Side-chain replacements in a minibinder for an Erysipelothrix DnaD domain protein

The surface that the binder covers on this DnaD domain protein from Erysipelothrix sp. is mostly helical, with leucine, isoleucine and valine side chains alongside charged and polar ones. The 75-residue minibinder meets it with its second and third helices. All structures and binding outcomes here are computed, not measured.

Target sequence: MTDLINKIYFDKIRWILAHLKELDVSSDEIVVILAIVVLNEEKLEVNIESIANLTPLTSKQVDDAITLLAAKRYLEIKVCAGEVSFSIDQIFELKKQVNNDVVDLFKIFEEEFSRLLTQNELVRLNEWISEYDRDVIIESLRNASIMQKLNFNYINRILENSKNE

Starting binder sequence: SKTPVELAREEAEEIARRHAREPRSAREIKLDILQLKIKYVQEVLEGGWPREDIERIMDIGDEFEARLLAAEAAR

A model of the two together, with the target as the first chain:
């Protein structure tokens, strides 16, 4: 399945800067991440010296930041044919998780219904995503499935009954 | 006394003046602007400035990158 995030003009740098709280990284780590993104985009060699040259950091500070990022699993250190490279693709798993929760919800509905959803059903599911928590929607779908009443009107009734006000 | 946003704009203007005197490749323009963005993003983070200033710094960088790349293409 194609990743919808990659098809919607994804700006990696701006995504990172919008998610600093969730990443829970230092300023040194952030500037290293940004340098790696741009070096990869420009197809330039990514190493401690090239990163340091783009940042206000010394080579020691870059090395320390890389170590911390690898420990947090945001950065993967790869050795191939004696050459060391750095990958930060794992950082975008956090964004994939947010958007994948929405995409996964559509897939969950399609699997439970054993068919593709109609256009009207997709619109209604989008409306529910804006109004209800993901877990509440999934529970309502599974309740409807258990009751053998898999239709959007019944699921909507369950959702409306779940609201306290 | 000057904010990181004000300093970023001043440095971006200096980068633009330098490129007007000695035109550089599109790659060199992109790297100069990246260096500016990273420097001032770090200043905002370390100085405790409002997070909104990060977006302003990125916008300044994008504005000047587009201007300099357009000038480079016209040569």
């Amino acid at each position: 399945m194609t990743d919808l995030i990659n098809k919607i003009y994804f700006d990696k740098i701006r995504w990172i800067l919008a998610h600093l709280k969730e990443l829970d990284v230092s300023s040194d780590e952030i500037v290293v991440i940004l340098a790696i993104v741009v070096l990869n985009e420009e197809k330039l060699e990514v190493n401690i010296e090239s990163i340091a040259n783009l940042t206000p950091l010394t080579s020691k500070q870059v090395d320390d930041a890389i170590t911390l990022l690898a420990a947090k699993r945001y950065l993967e250190i790869k050795v191939c044919a004696g050459e060391v490279s750095f990958s930060i693709d794992q950082i975008f798993e956090l964004k994939k998780q947010v958007n994948n929760d929405v995409v996964d919800l559509f897939k969950i509905f399609e699997e439970e219904f054993s068919r593709l959803l109609t256009q009207n059903e997709l619109v209604r599911l989008n409306e529910w995503i804006s109004e209800y928590d993901r877990d509440v929607i999934i529970e309502s779908l599974r309740n409807a499935s258990i009751m053998q009443k898999l239709n959007f009107n019944y699921i909507n009734r369950i959702l409306e009954n779940s609201k306290n006000e | 006394s000057k904010t990181p946003v004000e300093l970023a704009r001043e440095e971006a203007e200096e980068i633009a003046r330098r490129h007007a005197r000695e035109p550089r490749s599109a790659r060199e323009i992109k790297l100069d602007i990246l260096q500016l963005k990273i420097k001032y993003v770090q200043e905002v983070l370390e100085g405790g400035w409002p997070r909104e200033d990060i977006e302003r710094i990125m916008d300044i960088g994008d504005e000047f990158e587009a201007r300099l790349l357009a000038a480079e293409a016209a040569r």

Each trial replaces binder residues in the best design so far and is judged against it.

Would the Gln35→Met variant be predicted to outcompete the starting design? No, plausibly it would lose. Gln35, on binder helix 2, hydrogen-bonds to the backbone of target Asn53 and rests against target Leu54. Methionine's side chain cannot donate a hydrogen bond, which may be why the variant has no reliable placement.

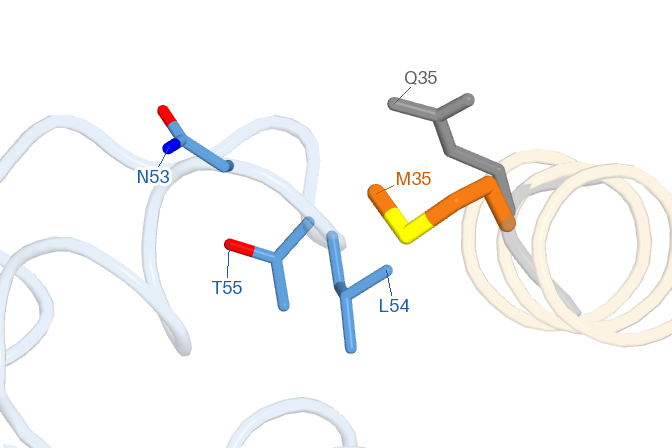
Gln35→Met overlaid on the earlier pose near target Asn53 and Leu54, with the old side chain gray, the new one orange and target residues blue. Dashes in these pictures mark polar contacts in a single prediction; the text goes by what most predictions agree on, which may be fewer bonds.

Is predicted binding stronger or weaker with Lys39→Val/Gln42→Val/Leu45→Thr? Weaker. Along helix 2, Lys39 grazes target Pro56, Gln42 hydrogen-bonds to target Asp28 and touches Val31, and Leu45 covers target Ser27 and Ile30. Shorter, beta-branched residues may lose reach and weaken the helix, but the variant's pose is uncertain and no single replacement can be blamed.

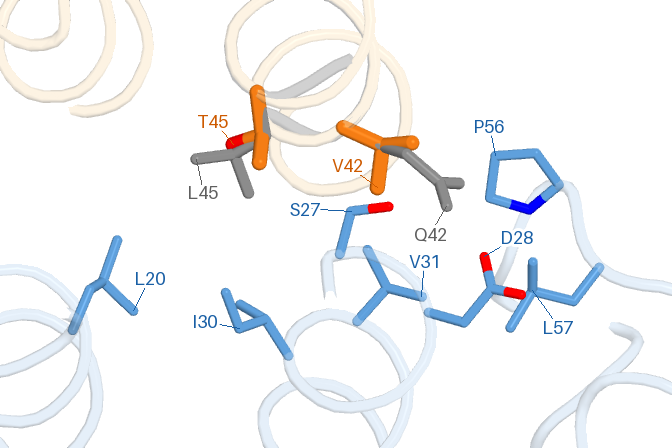
Gln42→Val/Leu45→Thr overlaid on the earlier pose, near target Ser27, Asp28, Ile30 and Val31.

Is Lys30→Ile/Leu45→Met/Glu46→Arg expected to be affinity-enhancing, affinity-reducing or neutral? Affinity-reducing. Helix 2 gives up the lysine that pairs with target Glu42, the leucine against target Ser27 and Ile30, and the glutamate that hydrogen-bonds to that serine. Arginine might suit nearby target Asp28, but no dependable pose emerges to show such a pairing.

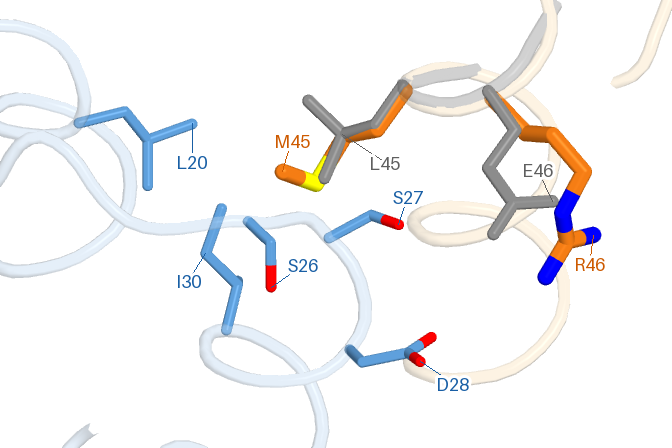
Leu45→Met/Glu46→Arg overlaid on the earlier pose, near target Ser27, Asp28 and Ile30.

Is Ile38→Phe a gain, a loss or neutral for modelled binding? Neutral, so it is not kept. Ile38, midway along helix 2, nestles among target Val31, Leu34, Ala35 and Thr55. The ring keeps target Leu34 and Ala35 and trades the others for Val38 and Leu54, apparently an even exchange.

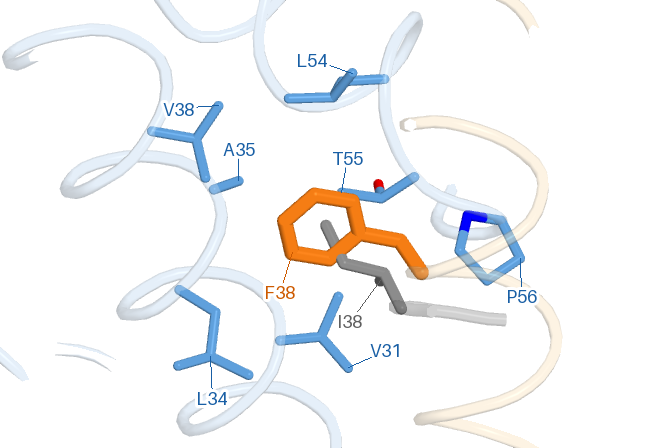
Ile38→Phe among target Val31, Leu34, Ala35, Val38 and Leu54.

Is computed binding worse or better with Ile38→Leu/Glu55→Val? Better, and both are carried forward. Leu38 touches only target Leu34 and Ala35. On helix 3, Glu55 brushes target Arg14, whereas valine makes no lasting contact. These contacts do not explain the improvement.

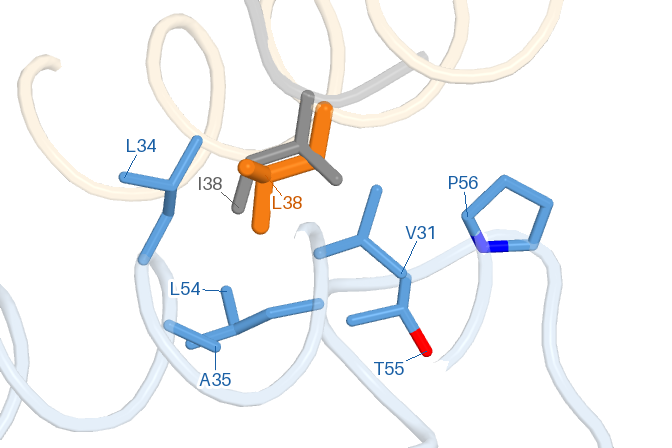
Ile38→Leu among target Val31, Leu34, Ala35 and Thr55.

Would Lys30→Val/Leu38→Val/Met58→Phe be expected to outcompete the best design so far? No, plausibly it would lose by a wide margin. The salt bridge from Lys30 to target Glu42 becomes impossible, valine offers less reach toward target Leu34 and Ala35, and a rigid ring replaces the flexible helix 3 methionine beside target Leu17. Any of these could contribute, and the new pose is uncertain.

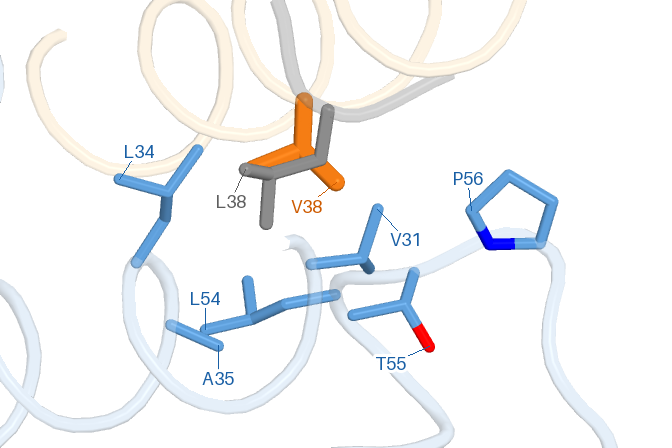
Leu38→Val near target Leu34 and Ala35.

Which word fits predicted binding with Leu38→Ile, stronger or weaker? Weaker, by a lot. Leucine lies against target Leu34 and Ala35, while the isoleucine variant cannot be placed reliably. Because Val55 stays, this trial shows that leucine matters in this background, perhaps through its shape or its greater preference for helices.

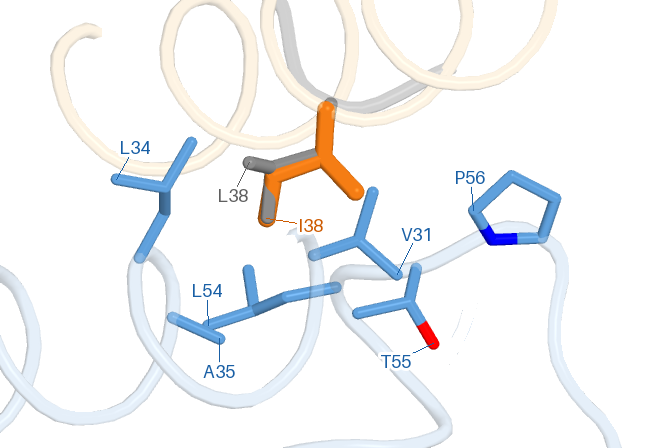
Leu38→Ile overlaid on the earlier pose, near target Leu34 and Ala35.

Does Gln42→Phe enhance predicted affinity, reduce it or leave it alone? It enhances it greatly and is kept. In the best design so far, Gln42 hydrogen-bonds to target Ser27 and Asp28 and touches Val31 and Pro56. Phenylalanine forfeits the hydrogen bonds but lies against the same residues and also reaches target Leu57. Burying a broad ring here probably outweighs polar bonds that water can replace.

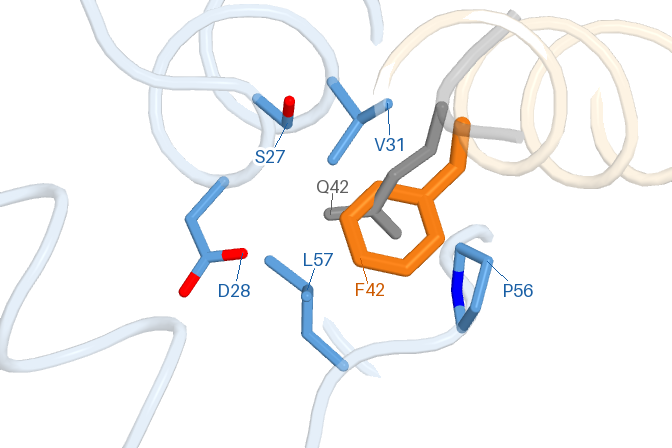
Gln42→Phe among target Ser27, Asp28, Val31, Pro56 and Leu57.

Should Leu38→Ile/Val55→Ala/Met58→Leu be labelled a gain, a loss or neutral for computed binding? A gain, and all three are carried forward. Ile38 regains target Val31 and Thr55 while letting go of Leu54, Ala55 only skims target Arg14, and Leu58 touches target Arg14 as well as Leu17. Binder Val41 also comes against target Leu17. None can take sole credit, but since Leu38→Ile alone fares badly earlier, its effect seems to depend on the surrounding residues.

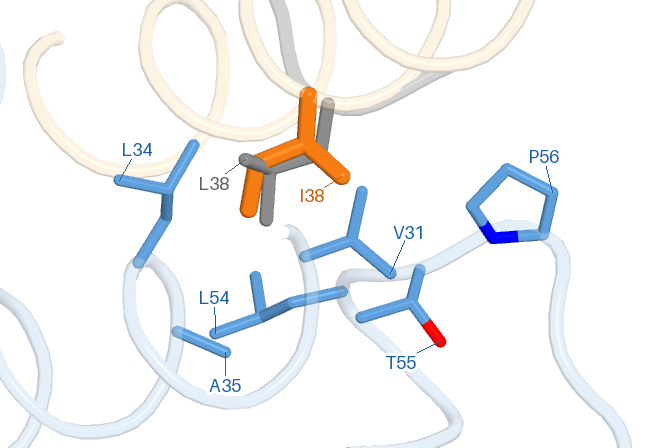
Leu38→Ile among target Val31, Leu34, Ala35 and Thr55.

Is modelled binding worse or better with Thr3→Ser? Neither; it is about unchanged, and threonine stays. Binder Leu34 picks up a contact with target Leu54, but position 3 lies in a loop where neither side chain steadily meets the target.

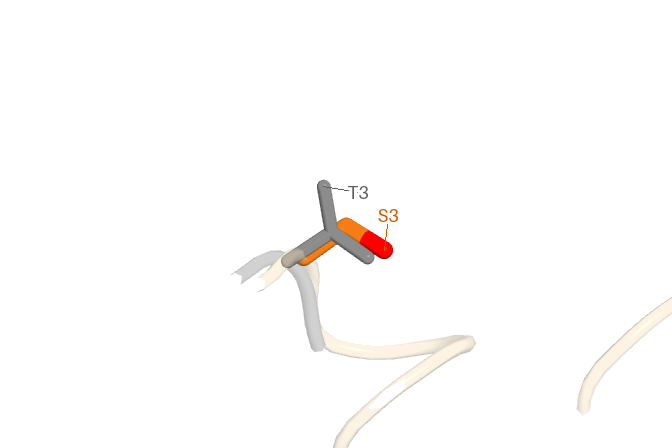
Thr3→Ser, with no target residue close enough to draw.

Would Leu34→Asn be predicted to outcompete the best design so far? Yes, plausibly it would, and it is kept. Both side chains at this helix 2 position touch target Val38, while binder Lys30 goes from a salt bridge with target Glu42 to simple contact. The contacts offer no clear reason for the gain.

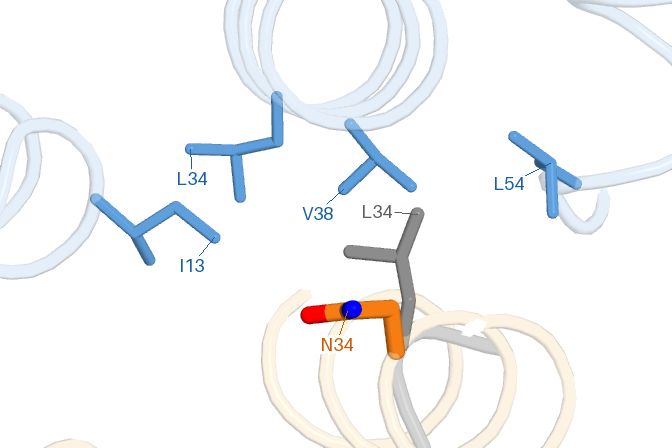
Binder Leu34→Asn near target Ile13, Leu34, Val38 and Leu54.

Is binding expected to be stronger or weaker with Val41→Lys/Leu58→Trp? Much weaker. Val41 on helix 2 and Leu58 on helix 3 both press against target Leu17. A charge and a bulky ring may be hard to fit into this nonpolar patch, though their effects cannot be separated and no trustworthy pose results.

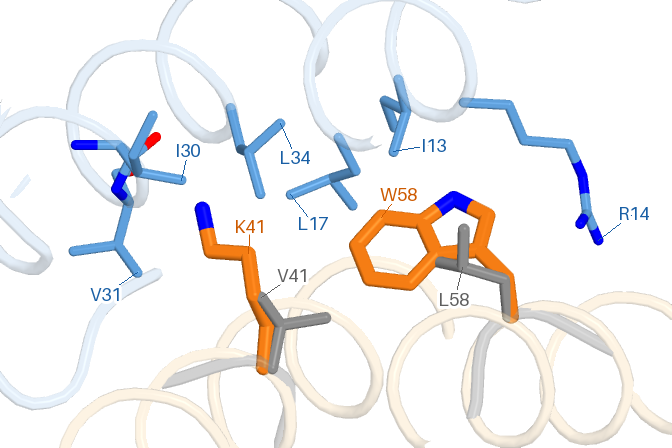
Val41→Lys/Leu58→Trp overlaid on the earlier pose, near target Ile13, Arg14, Leu17 and Ile30.

Is Asp62→Thr predicted to be affinity-enhancing, affinity-reducing or neutral? Neutral, so aspartate stays. On helix 3, Asp62 forms a salt bridge with target Arg14 but sits near the like charge of target Asp11. Threonine hydrogen-bonds to that arginine, as does the backbone of binder Leu58. Lost attraction and relieved repulsion may roughly cancel.

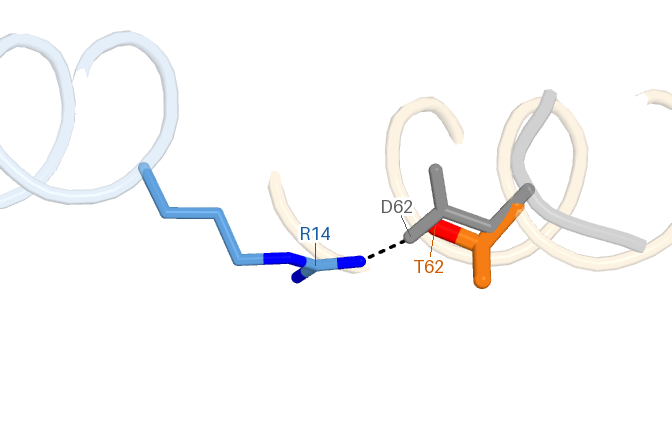
Asp62→Thr beside target Arg14.

Is Arg27→Glu/Asn34→Arg/Val41→Leu a gain, a loss or neutral for modelled binding? A large loss. The original helix 2 residues touch target Leu44, Val38 and Leu17, respectively. Afterward Glu27 has no stable partner, Arg34 forms a salt bridge with target Asp63 and a hydrogen bond to Thr67, and Leu41 meets target Leu68. These new partners suggest that the binder has shifted to a less favorable position.

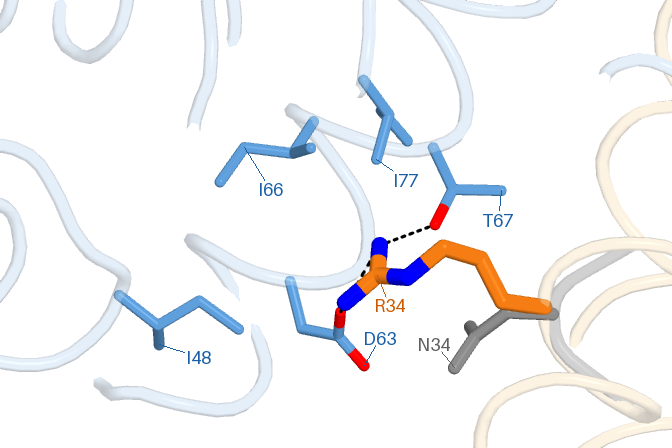
Asn34→Arg near target Asp63 and Thr67, with the old binder overlaid on the new pose.

Is computed binding worse or better with Ala55→Val? Neither, so alanine remains. Both residues only brush target Arg14, suggesting that extra bulk here has little to rest on. A new contact between binder Lys39 and target Pro56 brings no evident benefit.

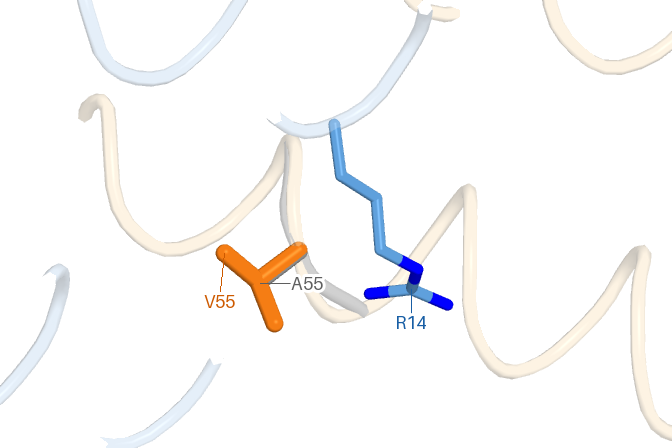
Ala55→Val near target Arg14, with the old binder overlaid on the new pose.

Would Asp59→Asn be expected to outcompete the best design so far? Plausibly not; they look evenly matched, and aspartate stays. Its salt bridge from helix 3 to target Arg14 becomes a hydrogen bond, which may suffice while binder Asp62 still supplies a negative charge.

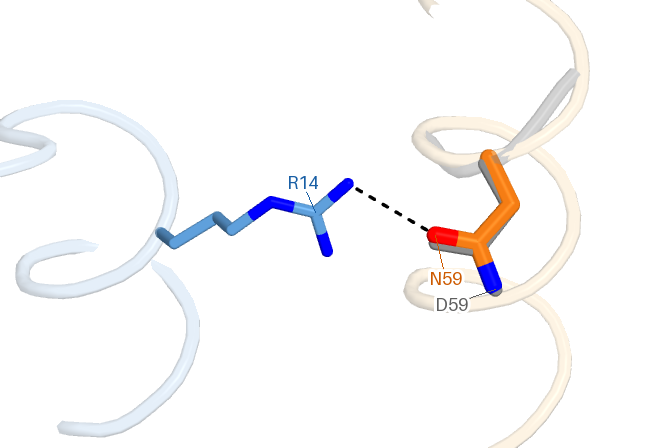
Asp59→Asn beside target Arg14.

Is predicted binding stronger or weaker with Arg27→Glu? Neither; it is about equal, and arginine stays. Arg27 leans on target Leu44, whereas glutamate just grazes target Glu42. This tolerance suggests that the earlier loss with Arg27→Glu/Asn34→Arg/Val41→Leu depends on one or both of the other replacements.

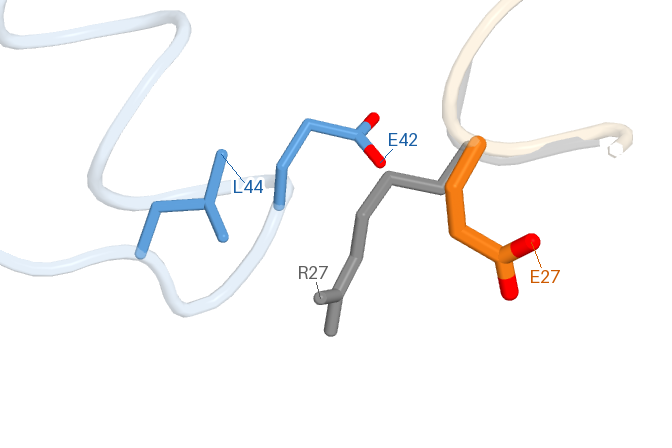
Arg27→Glu near target Glu42 and Leu44.

The best design overall carries Leu34→Asn/Gln42→Phe/Glu55→Ala/Met58→Leu, with isoleucine restored at position 38. It is predicted to bind far better than the start, and its interface is modelled with confidence.

Final binder sequence: SKTPVELAREEAEEIARRHAREPRSAREIKLDINQLKIKYVFEVLEGGWPREDIARILDIGDEFEARLLAAEAAR

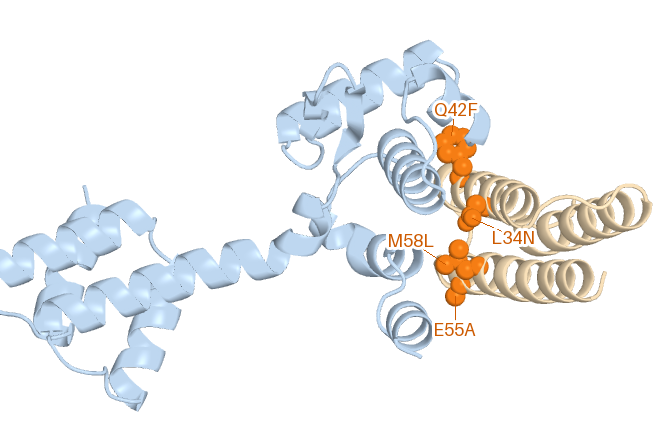
The final complex, with the target pale blue, the binder pale orange and side chains that differ from the start as orange spheres.

The predictions favor a nonpolar core, most clearly phenylalanine at binder position 42 over target Val31, Pro56 and Leu57. Position 38 suits a hydrophobic side chain against target Leu34 and Ala35, with the choice of leucine or isoleucine depending on context. Binder Val41, Ile54 and Leu58 cover target Leu17, and binder Leu45 covers target Ile30.

Around that core, they favor binder Gln35 bonded to the backbone of target Asn53, asparagine over leucine at binder position 34, and hydrogen-bonding or acidic residues at 59 and 62 facing target Arg14. Binder positions 3, 27 and 55 tolerate the single replacements tried. The predictions argue against methionine at 35 and, on the evidence of combined replacements only, against short beta-branched residues at 42 and 45, nonpolar substitutes for Lys30, positive charge at 34, 41 or 46, and aromatic bulk at 58.